# Fitting a minibinder to a bacterial STAS domain

The target was a STAS domain-containing protein from Thermodesulfobacterium, and the sequence used may represent just one domain of it.

Target sequence: MNDLKRLPYSEDEKMNDLKTLTHLRDEIFETNISLNVKNNEVIVSGDVVSISDYWLIKEKVINLVEKGNKEIIITFNDAEFLSSSIIGFFLKLVLKDRINLKLKAKNPQFRSFMEILGLVKTFQIENNINYTAS

Starting binder, 92 residues: MLTVTIEELDDGELRASVSVDGEPLEIIEVDVFPSGDLLVVSVLVLVDESQLTSISPVRVESDVPGFDSDVRIPSDEDPNVAGIVLILEREN

Predicted starting complex, target first:
């Protein structure tokens, strides 16, 4: 990995090193999830473990916001927890951008994890056992 | 030891910076904003693999008073990235 603090002093070499770093950021991090977007809902399958998983979710959510959705639902089919990066993004979405965000999860450990963090009410996480339509 | 420094700029804008053992870290993403009685700090930083054991505990240095802090350890498979989320209460 090229270190920006150690870039050569030529302007052309600085620009090449910056381009290389950006490229590595985009290419090194593999996704471990699959997404299905339906209207204002993002359905996430797989465990959310990498920064690339975060960026993929963020990309879809930002797209929904840009289309004018003021309510967004994100359903996690498998995840037991979320990383700090996603939590931080969701906090900004709810508290700064004032988007009506609702998180749903099929894994009961997800709610327990969020309860320990004190975020169940913030993200409107229901007492979830199964989200089966009856 | 990871240190998050929160500063209020002259125009009232809030800024956060991060260091490990005095060495500043490159910030990938940062948001610092008030919400009611809370101050929310969300930072995503590049870390060296050798620094991973030094990102805990987290110390907060702030020009803005009133604090409970939470430390977040990287939970993903990316050894060069650390996320830190702090939810701080303002003292009255």
């Amino acid at each position: 990995m090229n270190d920006l603090k150690r870039l050569p002093y030529s302007e052309d070499e600085k620009m090449n090193d910056l381009k290389t770093l950006t490229h590595l950021r985009d290419e090194i991090f593999e996704t471990n999830i699959s997404l299905n977007v339906k209207n204002n809902e993002v359905i996430v399958s797989g465990d959310v473990v990498s920064i690339s998983d975060y960026w993929l979710i963020k990309e879809k959510v930002i797209n929904l916001v840009e289309k004018g959705n003021k309510e967004i639902i994100i359903t996690f089919n498998d995840a037991e927890f979320l990383s700090s990066s996603i939590i931080g993004f969701f906090l900004k979405l709810v508290l700064k951008d004032r988007i009506n965000l609702k998180l749903k999860a099929k894994n009961p450990q997800f709610r327990s994890f969020m309860e320990i963090l004190g975020l169940v009410k913030t993200f409107q996480i229901e007492n979830n056992i199964n989200y089966t339509a009856s | 030891m990871l240190t998050v420094t929160i500063e209020e700029l002259d125009d009232g804008e809030l800024r956060a910076s991060v260091s490990v053992d005095g060495e500043p870290l490159e910030i990938i993403e940062v948001d610092v904003f008030p919400s009611g009685d809370l101050l929310v700090v969300s930072v995503l930083v590049l870390v060296d693999e050798s620094q991973l054991t030094s990102i805990s505990p987290v110390r907060v240095e702030s020009d803005v008073p009133g604090f409970d802090s939470d430390v977040r350890i990287p939970s993903d498979e990316d050894p060069n990235v650390a996320g830190i989320v702090l939810i701080l209460e303002r003292e009255n």

The site combined helical target residues, including I51, Y54, K58, S84, L91, L95 and L117, with loop residues such as F29, S50 and S83. The binder faced it with strands 3, 4, 6 and 7. Each round mutated the best design so far, called the parent. All structures and binding effects here came from computation rather than experiment.

## Round 1: I28R and I87Y

Binder I28 grazed target W55, while binder I87 rested on target L91. The calculation strongly disfavored I28R with I87Y and found no reliable pose. Tyrosine may have been too bulky beside the leucine, but the arginine could also have been responsible.

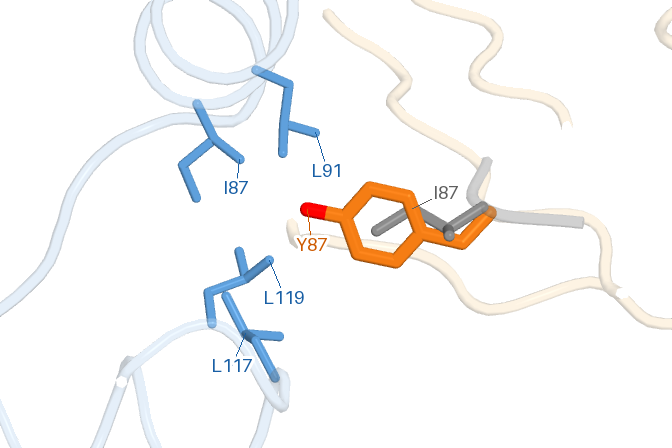
I87Y, overlaid on the parent's pose near target I87, L91, L117 and L119, with the old side chain gray, the new one orange and target residues blue. Dashes in these pictures mark polar contacts in a single prediction; the discussion ignores those that don't recur across predictions.

## Round 2: E77D

E77D shortened a binder glutamate that only brushed target V49 and S50. The calculation was indifferent, and the parent stayed. In a shifted pose, D77 packed on V49 and shared a backbone hydrogen bond with it, while binder I73 reached target S84 and I87. These extra contacts brought no evident benefit.

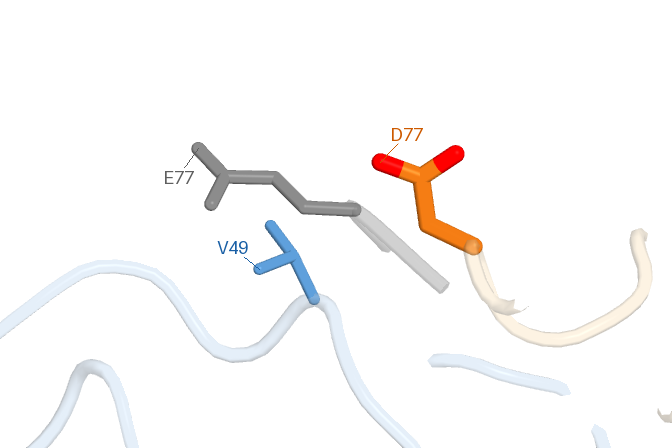
E77D beside target V49.

## Round 3: F33Q, L44K and E77D

F33Q replaced a ring lying on target K92, L95 and K96, L44K replaced a leucine against target I51 and S85, and E77D recurred near target V49. This combination was heavily disfavored, and no dependable complex emerged. Since E77D alone had been neutral, making the two hydrophobic contacts polar was the likelier cause.

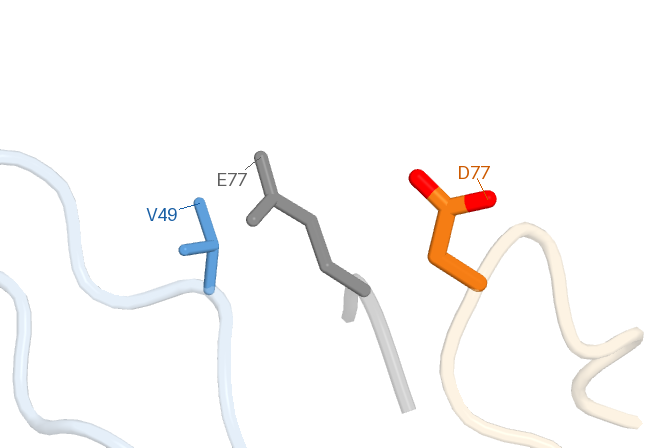
E77D near target V49, overlaid on the parent's pose.

## Round 4: I28L and G83N

I28L and G83N altered binder residues that lightly touched target W55 and S84, respectively. The calculation disfavored the pair by a wide margin and could not place the binder confidently. Asparagine may have needed more room than was available, although neither mutation was tested alone.

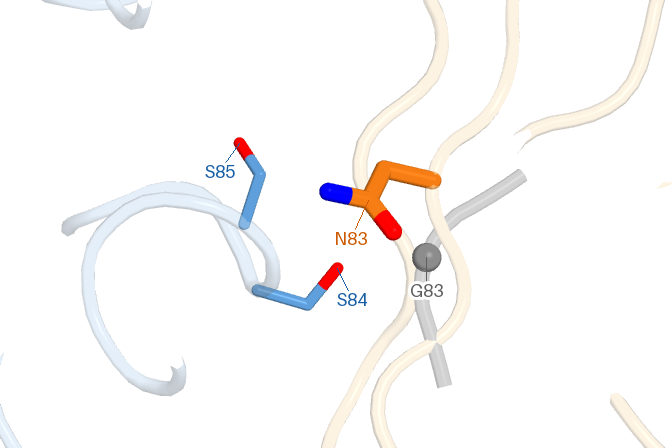
G83N beside target S84 and S85.

## Round 5: I28M and D78W

I28M changed the same neighbor of target W55. D78W replaced an aspartate that touched target F29, S50 and I51 and hydrogen-bonded to the I51 backbone. The pair was neither favored nor disfavored, so the parent remained. With the pose shifted, M28 packed on W55, and W78 bonded to the target's V49 backbone and spread across S50, I51, Y54, S83 and S85. The new contacts may merely have compensated for those surrendered.

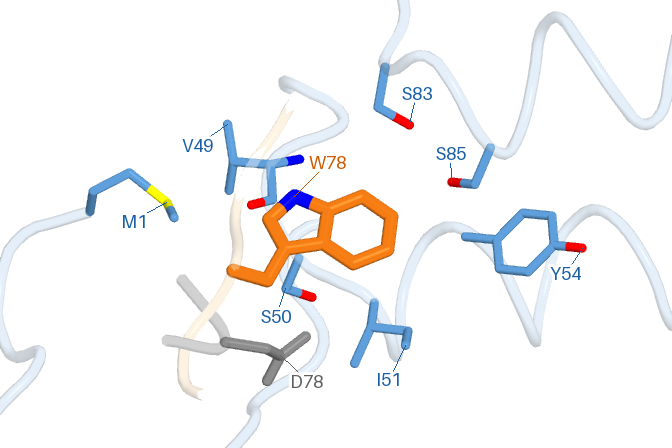
D78W among target V49, S50, I51, Y54, S83 and S85, with the parent overlaid on the new pose.

## Round 6: E29K, F33Y and D78E

Binder E29 hydrogen-bonded to target Y54 and W55 and formed a salt bridge with K58. E29K reversed its charge, F33Y added a hydroxyl near target K92, L95 and K96, and D78E lengthened the acid beside target I51. The result was sharply disfavored, with no credible pose. Repulsion from K58 was a plausible cause, though the other mutations may have contributed.

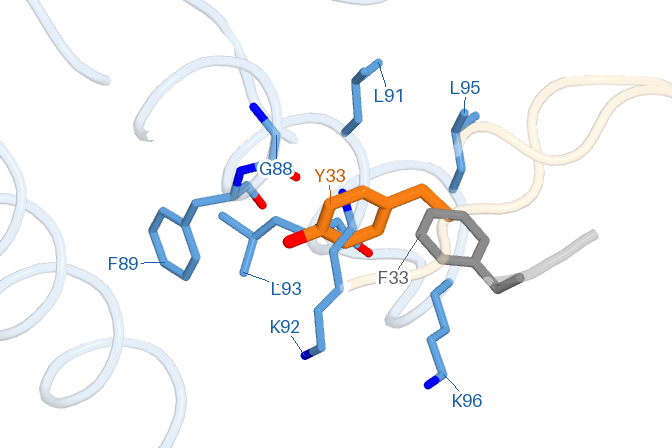
F33Y near target K92, L95 and K96, overlaid on the parent's pose.

## Round 7: E29D and G83P

E29D shortened the acid paired with target K58, and G83P replaced the glycine skimming target S84. The calculation came out strongly against them and left the pose unresolved. Aspartate has less reach, and proline removes a backbone NH and disrupts strands, so either could have mattered.

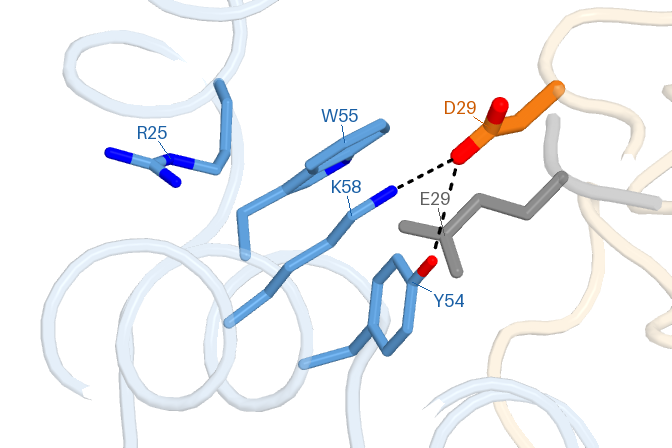
E29D near target Y54, W55 and K58.

## Round 8: S75L, G83S and I84V

S75L replaced a serine packed on target S83, while G83S and I84V changed residues in faint contact with target S84. The calculation favored this variant, which became the parent.

As the pose adjusted, binder S83 hydrogen-bonded to target S84 through both backbone and side chain, and to the backbone of target S85. Binder L75 made no lasting contact, and V84 remained marginal. A small hydroxyl suits a serine-rich surface, making G83S the likeliest contributor, but it was not isolated.

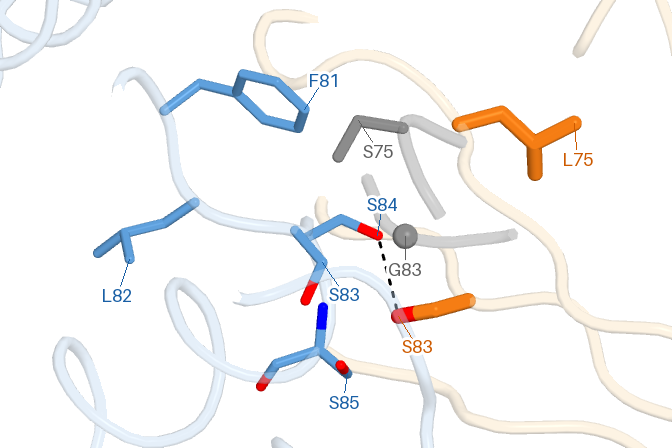
G83S and S75L near target S83, S84 and S85.

## Round 9: A16V, V40W and I73F

A16V lay away from the interface. V40W enlarged a valine on target L91, and I73F replaced an isoleucine touching target S84, I87 and L117. Together they were strongly disfavored.

W40 reached target L95 as well as L91, but F73 retained only L117. The binder shifted, its S42 and V85 leaving target G88 and its I87 leaving target L91. The rings probably wedged a close-fitting interface apart.

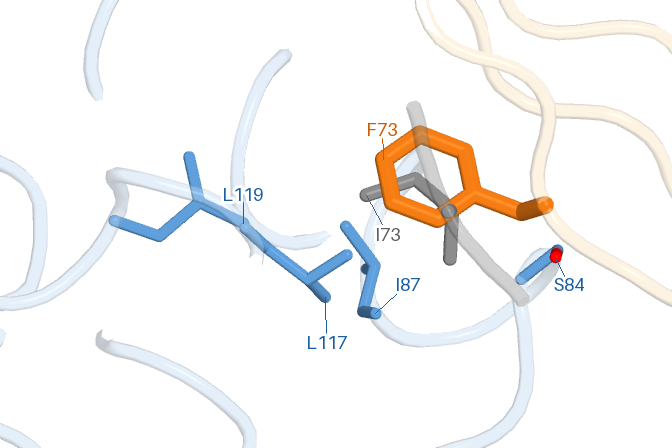
I73F near target S84, I87, L117 and L119.

## Round 10: P74I

P74I replaced a proline that scarcely met target S84 and L117. It was favored by the calculation and carried forward.

Binder I74 packed on target S84, I87 and L117, and binder R72 gained a hydrogen bond to the L117 backbone. Binder I73 lost target I87, and V85 lost target G88. Isoleucine suits a strand and probably covered this hydrophobic patch better than proline.

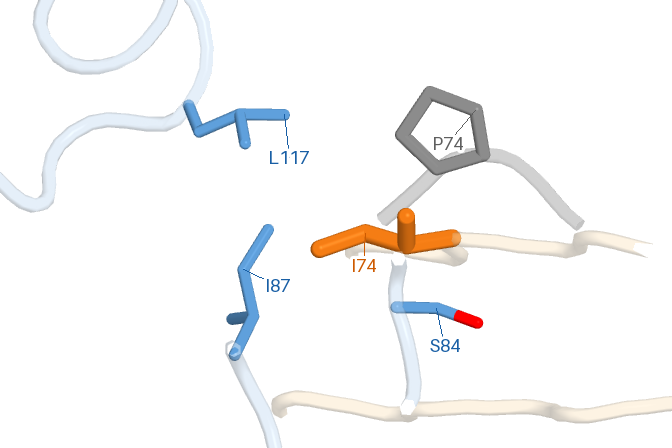
P74I against target S84, I87 and L117.

## Round 11: I55L and D76S

I55L changed a loop residue with no steady target contact. D76S replaced an aspartate that packed on target S83 and S84 and hydrogen-bonded to the latter. The calculation favored the pair, giving a new parent.

Binder S76 kept those interactions and added a hydrogen bond from its own backbone to target S84. In the shifted pose, binder R72 also bonded to the target's G118 backbone. The smaller, uncharged serine may have let the strand settle closer, though a role for I55L could not be excluded.

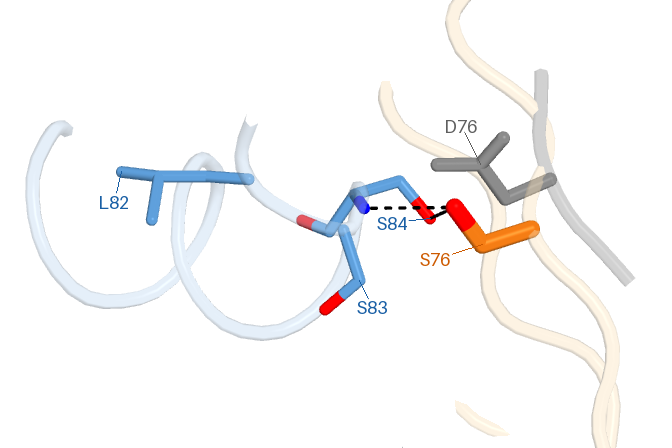
D76S beside target L82, S83 and S84.

## Round 12: S42F and V47F

S42F replaced a serine over target G88, and V47F changed a loop residue clear of the target. The calculation showed no preference, and the parent was kept. The pose moved and F42 reached target Y54, S85 and G88, while F47 remained unengaged. Binder R59 approached target R6, and that like-charge pairing may have offset the added packing.

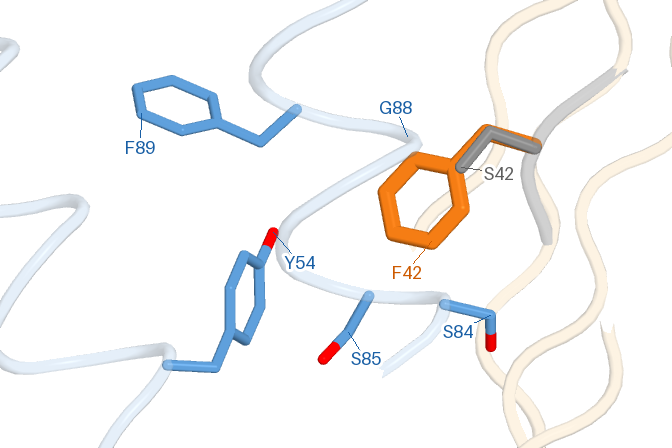
S42F near target Y54, S85 and G88, with the parent overlaid on the new pose.

## Round 13: I28Q and S83P

I28Q changed a residue now out of steady contact, and S83P replaced the binder serine bonded to target S84 and S85. This variant was heavily disfavored and lacked a trustworthy pose. Proline has neither a hydroxyl nor a backbone NH, so it probably dismantled that network.

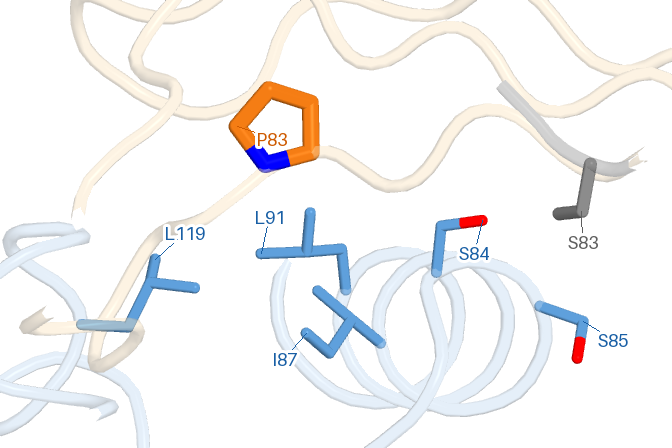
S83P near target S84 and S85, overlaid on the parent's pose.

## Round 14: I28T, E29D and S42M

I28T altered that same unengaged residue, E29D shortened the acid linking target Y54 and K58, and S42M enlarged the serine over target G88. The calculation disfavored the set by a large margin.

Binder D29 kept the salt bridge but lost Y54, M42 still touched only G88, and T28 stayed unengaged. The pose shifted, separating binder D31 from target K92 and binder V81 from target I51. Glutamate's length may be needed to reach both Y54 and K58, although E29D was never tried alone.

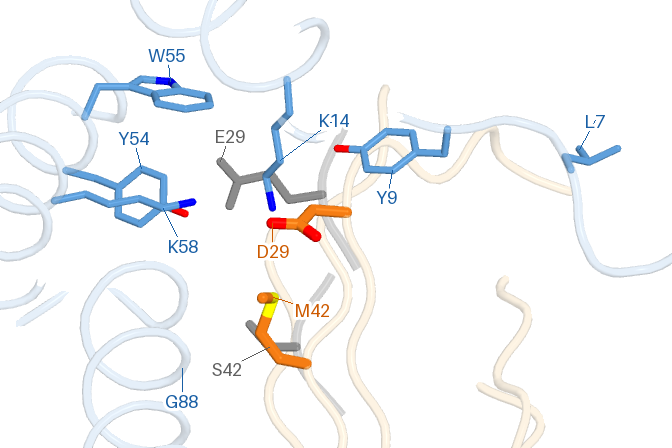
E29D and S42M near target Y54, W55, K58 and G88.

## Round 15: V40F

V40F put a ring in place of the valine on target L91. It was plainly disfavored. F40 added target L95, but the binder moved, losing its I87 contact with L91 and the bonds from its S35 and R72 to the target's L95 and G118 backbones. As with tryptophan in round 9, bulk here seemed to displace neighboring contacts.

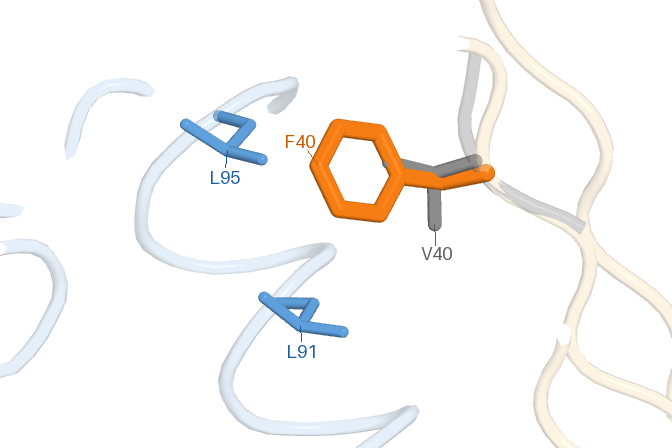
V40F against target L91 and L95.

## Round 16: L44F

L44F replaced the leucine packed on target I51. The calculation strongly disfavored it. F44 kept I51 and added target Y54 in a shifted pose. The contacts did not explain so large a penalty, though the rigid ring may have fitted poorly.

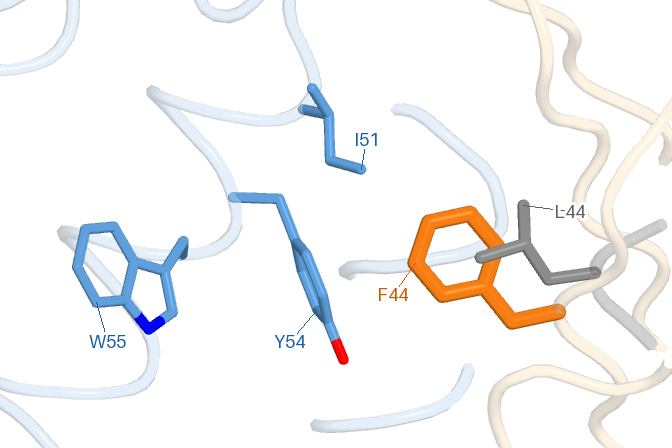
L44F near target I51, Y54 and W55.

## What the target wants from a binder

The best design was the parent from round 11, carrying I55L, P74I, S75L, D76S, G83S and I84V. The calculation favored it greatly over the start and modelled its interface with confidence.

Final sequence: MLTVTIEELDDGELRASVSVDGEPLEIIEVDVFPSGDLLVVSVLVLVDESQLTSLSPVRVESDVPGFDSDVRIILSEDPNVASVVLILEREN

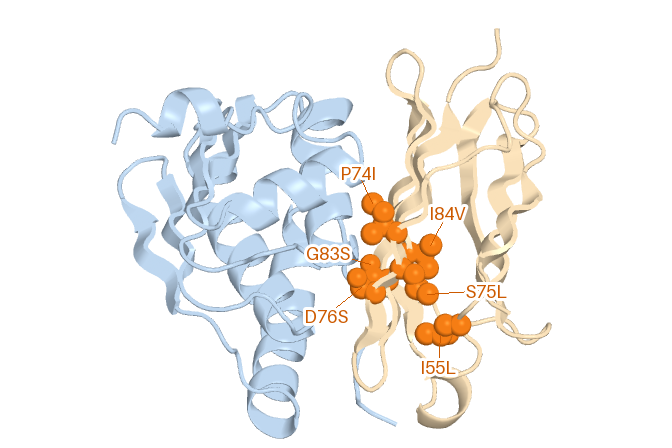
The whole final complex, with the target pale blue, the binder pale orange and side chains differing from the start as orange spheres.

The predictions favored small hydroxyl side chains at binder positions 76 and 83, hydrogen-bonding around target S84, and isoleucine at binder 74 against target I87 and L117. Of these, only the isoleucine was tested alone.

The modelled interface also rested on aliphatic residues, with binder V40 and I87 on target L91 and binder L44 on target I51. Binder F33 covered target K92, L95 and K96, while the acids E29 and D31 paired with target K58 and K96. Binder S35 and R72 bonded to the target's backbone.

The calculations argued against aromatic rings at binder 40 and 44 and, from combined mutations only, against proline at 83 and a shortened or reversed charge at 29. Variants with large rings at binder 42 or 78 were tolerated without gain, so added contact alone did not mean better predicted binding.